Biochemist: How does a binder cover exposed hydrophobic side chains when acidic ones lie among them? That is the problem at this largely helical site on a carrier domain-containing protein from Actinomycetes.

The target sequence is: MNTTKDRLRRVLVDSLRLPRRPESIPDSGLREELGIDSVMGLEFLIWVENEFGIQIQDEDLNVELVDSLDKLAEYVDSRTAAAAG

The starting design, a 92-residue minibinder, is: SRLKREVEAAEFLWGTLVELFNASIEANLELALSIGRHMERGLGTIKRLKRRVKAAGDEELIERIEKLLEEAKEGVAEARRMLEEEIARQAQ

This is the structural model for those sequences.
């Protein structure tokens, strides 16, 4: 089953060129675990938009959104459902 | 204040978008185009924030948001020119 979190892990690894397998990416604490700063976080979120065909609101374009894959996946799912509807 | 935090957030996001745009323009056109769209949206957000800041009457924040708005107008215009040049260059 290819979940939203599975896709987010792949985008994260690919966009930031991390030397890790997507499966090794934890569900939370990502900024500290992976050393993600504000610029890296913004780049990742822009690639998320491209991967899922959504638009992330300006107030959500921050590194705090990338800290929890559960929360980010929920955000992506809500935006994807609105776009498809 | 809430408005002060919103102005600070807008200033930070704008600066980060510009940095990322400049880093990406020649290396990854797809990424630069996406950043450019965010810069366009950011300009609109800044304009709306300016109206709210002016309505509140905070002279210091008015000066800050007007400065940011001018920077954003110039930045969007420059980003458009850079994108047009890069698109034309890659079409050759």
């Amino acid at each position: 089953m290819n979940t939203t979190k599975d896709r987010l892990r792949r985008v994260l690894v690919d966009s930031l060129r991390l030397p890790r397998r997507p499966e090794s990416i934890p569900d939370s604490g990502l900024r500290e675990e992976l050393g993600i700063d504000s610029v890296m976080g913004l780049e990742f979120l822009i690639w998320v938009e491209n991967e899922f065909g959504i638009q992330i609101q300006d107030e959500d374009l921050n590194v705090e959104l990338v800290d929890s894959l559960d929360k980010l996946a929920e955000y992506v799912d809500s935006r994807t459902a609105a776009a498809a509807g | 204040s809430r408005l002060k935090r919103e102005v600070e957030a807008a200033e930070f996001l704008w600066g980060t978008l510009v940095e990322l745009f400049n880093a990406s323009i020649e290396a990854n056109l797809e990424l630069a185009l996406s950043i450019g769209r965010h810069m366009e949206r950011g300009l609109g957000t800044i304009k709306r924030l300016k109206r709210r800041v002016k309505a509140a009457g905070d002279e210091e924040l008015i000066e800050r948001i007007e400065k940011l708005l001018e920077e954003a107008k110039e930045g969007v215009a420059e980003a458009r020119r850079m994108l047009e040049e890069e698109i034309a260059r890659q079409a050759q």

Structural biologist: The target presents V39, L42, I46, W47 and L61 alongside E43, E49 and D58, whose charges are costly to bury without partners. The binder faces them with helices 1 and 2. All structures and binding changes here are computed predictions, not measurements.

Biochemist: The first trial puts T16L+L17Y into the binder. What happens?

Structural biologist: The pair is expected to help, and it becomes the running best. On helix 1, T16 lies against target V39 and L42, whereas L16 meets target S38 and V39. Y17 keeps the old leucine's contact with target L42, reaches L61 and hydrogen bonds to D58, though binder L13 loses target L42. A ring tipped with a hydroxyl plausibly suits this mixed surface, but neither mutation can take the credit alone.

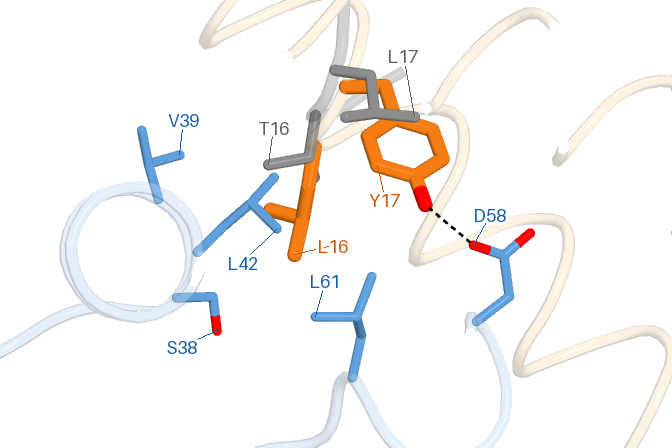
T16L+L17Y is shown with target S38, V39, L42, D58 and L61, with old side chains gray, new ones orange and target residues blue. Dashes in these pictures mark polar contacts in a single prediction; the text counts only contacts that most of the models share.

Biochemist: With those carried forward, what about L13P+I35V?

Structural biologist: That is expected to hurt. Binder L13 rests against target D58 and L61, while proline makes no lasting contact. On helix 2, either residue at 35 only grazes target I46. Binder A9 picks up target E59, but F12, L16 and L31 lose target S38, V39 and I46, respectively. Proline lacks a backbone NH and may distort helix 1.

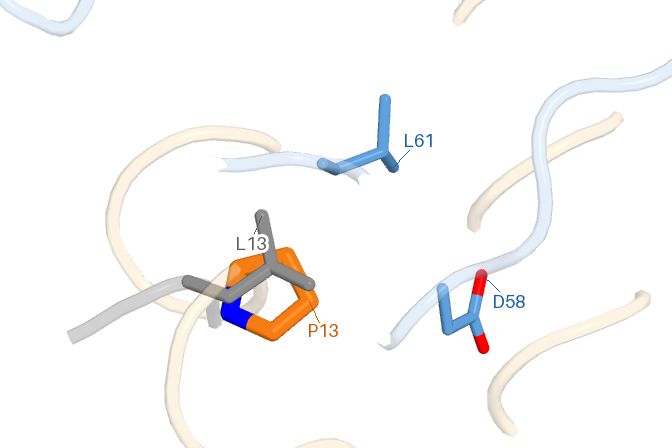
L13P is shown with target D58 and L61.

Biochemist: How does H38D compare with the running best?

Structural biologist: It is expected to hurt badly. Binder H38, on helix 2, hydrogen bonds to target E49. The variant has no reliable bound arrangement, so I can only infer that aspartate replaces that bond with repulsion between carboxylates.

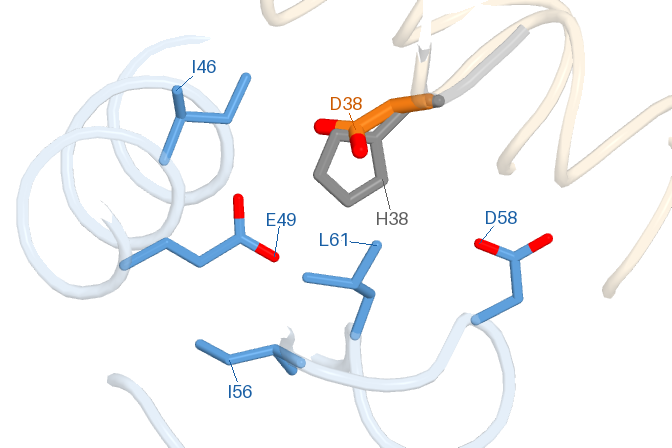
H38D is overlaid on the earlier design's pose, with target I46, E49, I56, D58 and L61.

Biochemist: Back on helix 1, what does L13I+L16E do?

Structural biologist: Together they are expected to hurt. I13 only brushes target L61 and gives up leucine's contact with D58. E16 trades packing against target S38 and V39 for hydrogen bonds to S38 and the V39 backbone. Those bonds may not repay the lost packing and the extra negative charge near an acidic target.

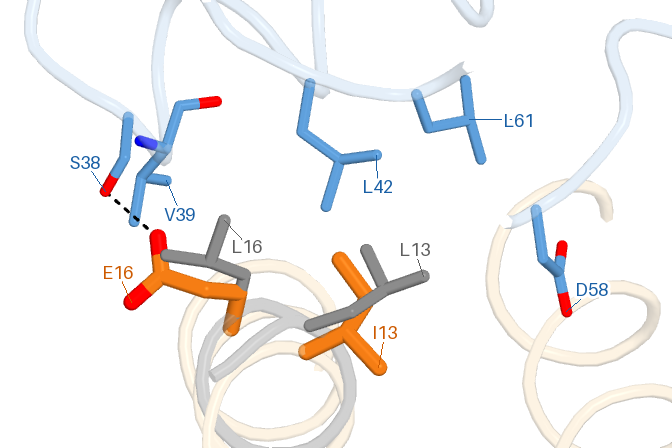
L13I+L16E is shown with target S38, V39, L42, D58 and L61.

Biochemist: And Y17M alone?

Structural biologist: It is expected to make little difference, so the running best keeps Y17. Methionine skims target L42 and lacks tyrosine's contacts with L61 and D58, while binder I35 settles against target I46. Either that compensates, or the tyrosine's hydrogen bond is worth less than it looks.

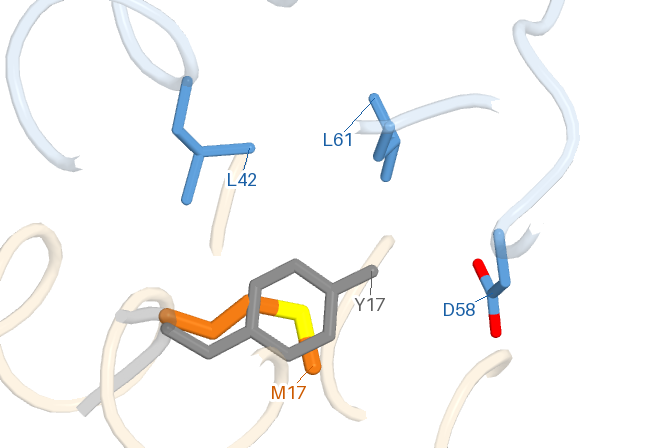
Y17M is shown with target L42, D58 and L61.

Biochemist: What comes of Y17H+R41V?

Structural biologist: This pair is expected to hurt. H17 retains target L42 but not L61 or D58. On helix 2, R41 lies along target Q55 and hydrogen bonds to it, whereas valine scarcely reaches target D58. Binder L16 also loses target V39. Since methionine is tolerated at 17, I suspect the loss of arginine, although histidine could carry its own cost.

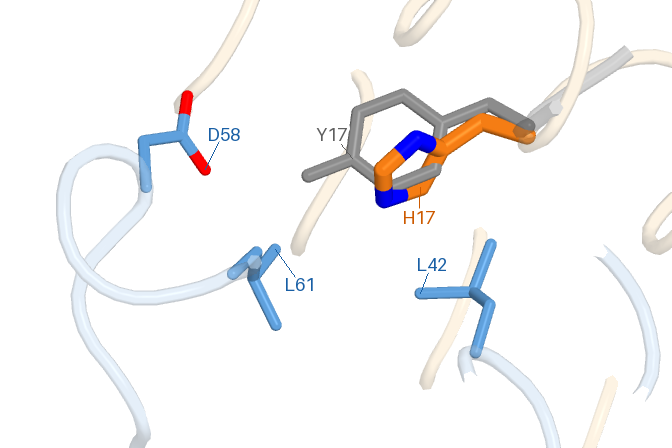
Y17H is shown with target L42, D58 and L61.

Biochemist: Does swapping isomers with L16I matter?

Structural biologist: Yes, it is expected to hurt. I16 keeps target S38 and V39 and adds L42. Binder L13 also gains target L42, and binder S34 bonds to target N50, while Y17 loses target L61. These contacts, mostly gains, do not readily explain the result.

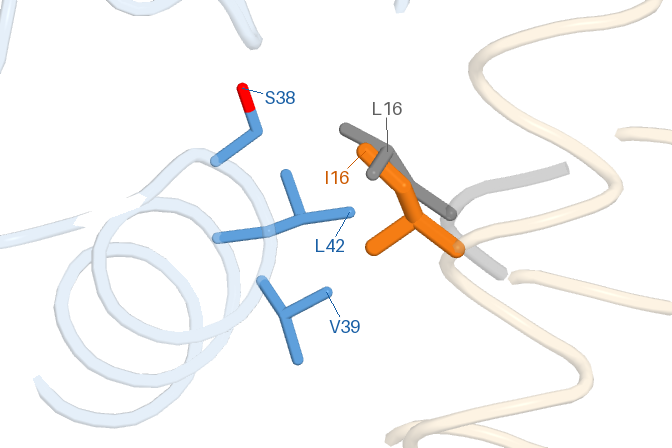
L16I is shown with target S38, V39 and L42.

Biochemist: How does L31P+R41L fare?

Structural biologist: It is expected to hurt severely, and the variant cannot be placed with confidence. In the running best, L31 on helix 2 nestles against target E43, I46 and W47. Proline probably disturbs both that packing and the helix, while leucine at 41 cannot reproduce arginine's hydrogen bond to target Q55.

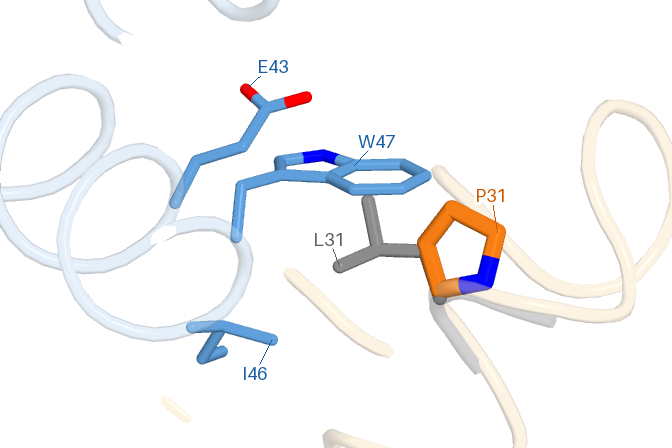
L31P is shown with target E43, I46 and W47.

Biochemist: What about L20D+R41N?

Structural biologist: These too are expected to hurt greatly, leaving no trustworthy complex. L20 on helix 1 normally covers target V39, L42 and E43, so aspartate would put a charge against hydrophobic groups and another acid. Asparagine at 41 has much less reach toward target Q55 than arginine. Either could contribute.

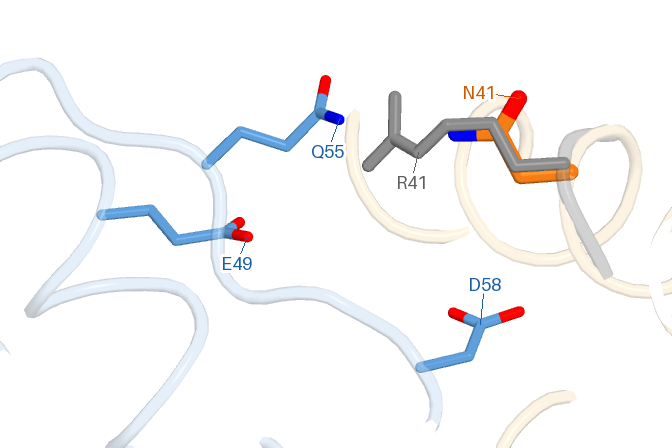
R41N is overlaid on the earlier design's pose, with target E49, Q55 and D58.

Biochemist: And L13V+L16E?

Structural biologist: The combination is expected to hurt a great deal. It replaces the leucines that meet target D58 and L61, and S38 and V39, and no dependable new contacts emerge. It differs from the less damaging L13I+L16E only at binder position 13, suggesting that side-chain bulk matters there, at least alongside E16.

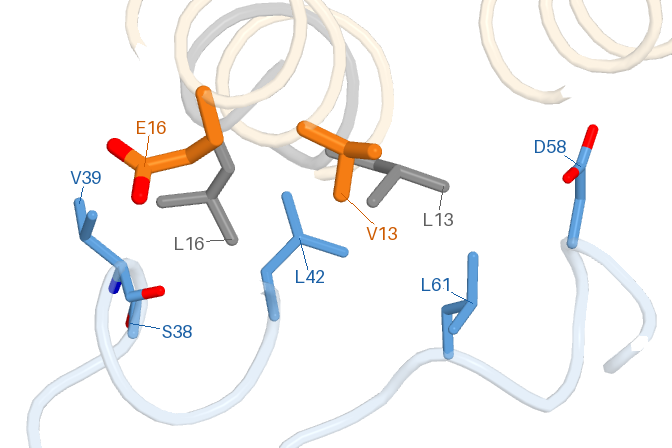
L13V+L16E is shown with target S38, V39, L42, D58 and L61.

Biochemist: R41N+G42R shifts the arginine along helix 2. What follows?

Structural biologist: The shift is expected to hurt. Where glycine hardly meets target D58, R42 forms a salt bridge with it, and binder S34 gains a bond to target N50. However, N41 keeps only a glancing contact with target Q55, and Y17 loses its bond to target D58 and its contact with L61. The new arginine may be competing for a partner already in use.

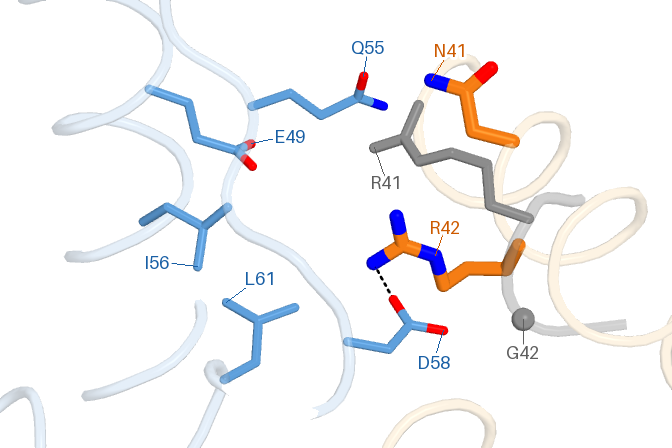
R41N+G42R is shown with target E49, Q55, I56, D58 and L61.

Biochemist: What is the prediction for L20M+G42H?

Structural biologist: They are expected to hurt sharply, with no convincing placement on the target. Flexible methionine may fit target V39, L42 and E43 less well than leucine, or histidine may crowd target D58 where glycine leaves room. This trial cannot separate the two.

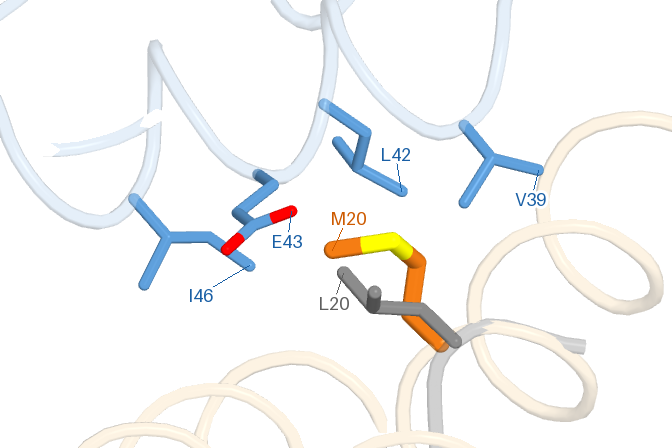
L20M is shown with target V39, L42, E43 and I46.

Biochemist: How about H38Y?

Structural biologist: Tyrosine is expected to hurt badly, and the bound geometry becomes uncertain. Although it can donate a hydrogen bond, its larger ring probably cannot present the donor to target E49 as histidine does.

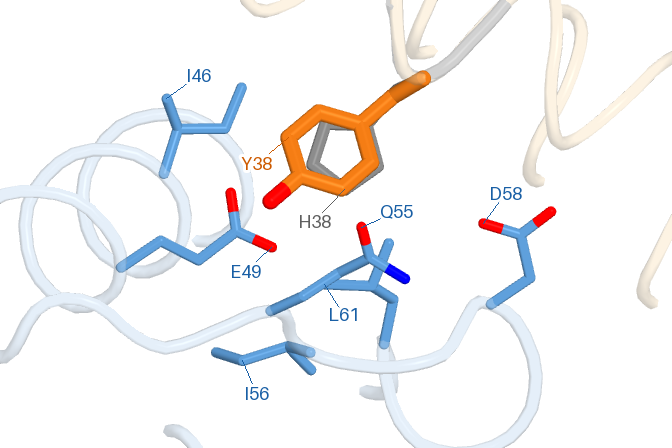
H38Y is overlaid on the earlier design's pose, with target I46, E49, Q55, I56, D58 and L61.

Biochemist: What does L31A do?

Structural biologist: That mutation alone is expected to hurt greatly, again leaving no reliable complex. Alanine suits helices, so the likely cause is the loss of leucine's packing against target E43, I46 and W47. Unlike the proline trial, this points to the side chain itself.

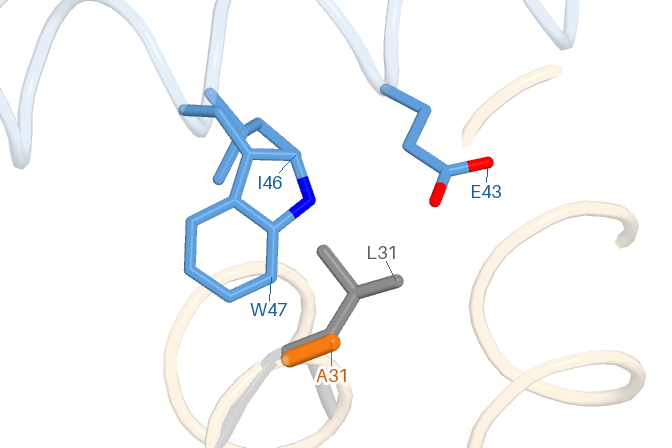
L31A is overlaid on the earlier design's pose, with target E43, I46 and W47.

Biochemist: And L16M+N28D+E30K?

Structural biologist: The trio is expected to hurt. M16 holds target S38 but not V39, although binder L13 gains target L42. Binder loop position 28 skims target W47 either way. On helix 2, E30 leans on that tryptophan, while K30 finds no stable partner. Adding a lysine apparently guarantees nothing, even against an acidic target.

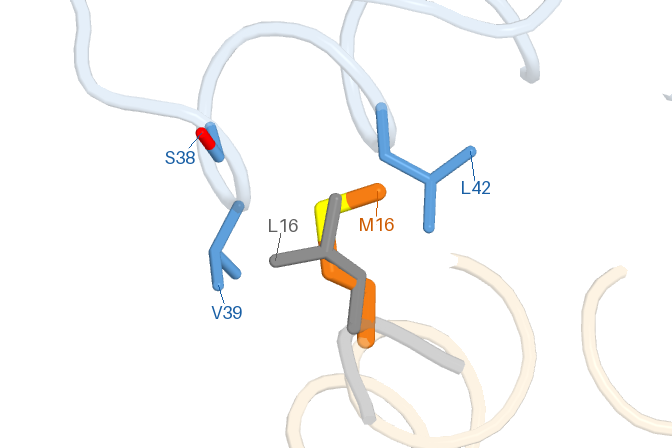
L16M is shown with target S38, V39 and L42.

Biochemist: What about I35V by itself?

Structural biologist: It is expected to help, and joins T16L+L17Y in the running best. Both side chains only graze target I46, and binder L16 loses target V39, so the contacts offer no explanation. The result does implicate proline in the earlier L13P+I35V trial.

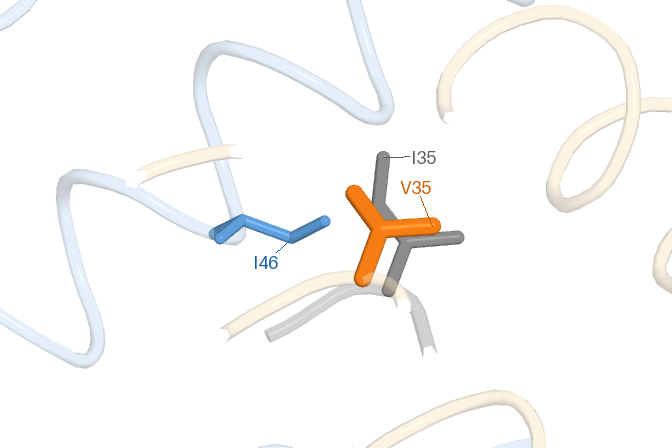
I35V is shown with target I46.

Biochemist: On that background, what does L16Q+H38K+G42N do?

Structural biologist: The set is expected to help, and is carried forward. Q16 turns packing against target S38 into a hydrogen bond. K38 lies against target I46 and E49 as histidine does, but forms a salt bridge with E49 and a hydrogen bond to the target's I56 backbone. N42 rests on target D58 and hydrogen bonds to it, where glycine hardly reaches. Binder Y17 loses target L61. Lysine seems well matched, offering a hydrocarbon stem and a charged tip, but no variant isolates its contribution.

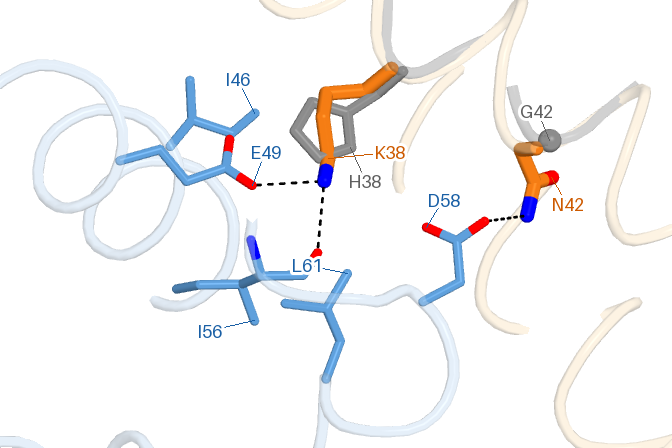
H38K+G42N is shown with target I46, E49, I56, D58 and L61.

Biochemist: Which design is best overall?

Structural biologist: The one carrying T16Q+L17Y+I35V+H38K+G42N relative to the start. It is predicted to bind far better than the starting design, with a confidently modelled interface.

Its sequence is: SRLKREVEAAEFLWGQYVELFNASIEANLELALSVGRKMERNLGTIKRLKRRVKAAGDEELIERIEKLLEEAKEGVAEARRMLEEEIARQAQ

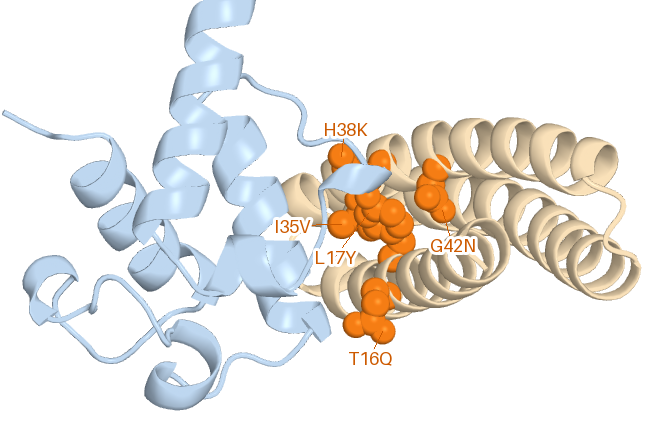
The whole final complex is shown with the target pale blue, the binder pale orange and side chains that differ from the start as orange spheres.

Biochemist: So what does this target want from a binder?

Structural biologist: The predictions favor a hydrophobic center: binder L31 against target E43 and W47, L20 against target V39, L42 and E43, and L13 against target D58 and L61. The evidence is cleanest for L31, since L20 only changes alongside other mutations. Binder position 17 accepts tyrosine or methionine near target L42, and valine is preferred to isoleucine at 35.

Around that center, they favor hydrogen bond donors with suitable reach: binder K38 for target E49, R41 for target Q55, N42 and T45 for target D58, and Q16 for target S38. That support comes mainly from combined mutations and modelled contacts.

They disfavor aspartate or tyrosine at binder position 38, alanine at 31 and isoleucine at 16. Less directly, they argue against prolines in these helices, acids at 16 or 20, bulky residues at 42, and shortening L13 or R41.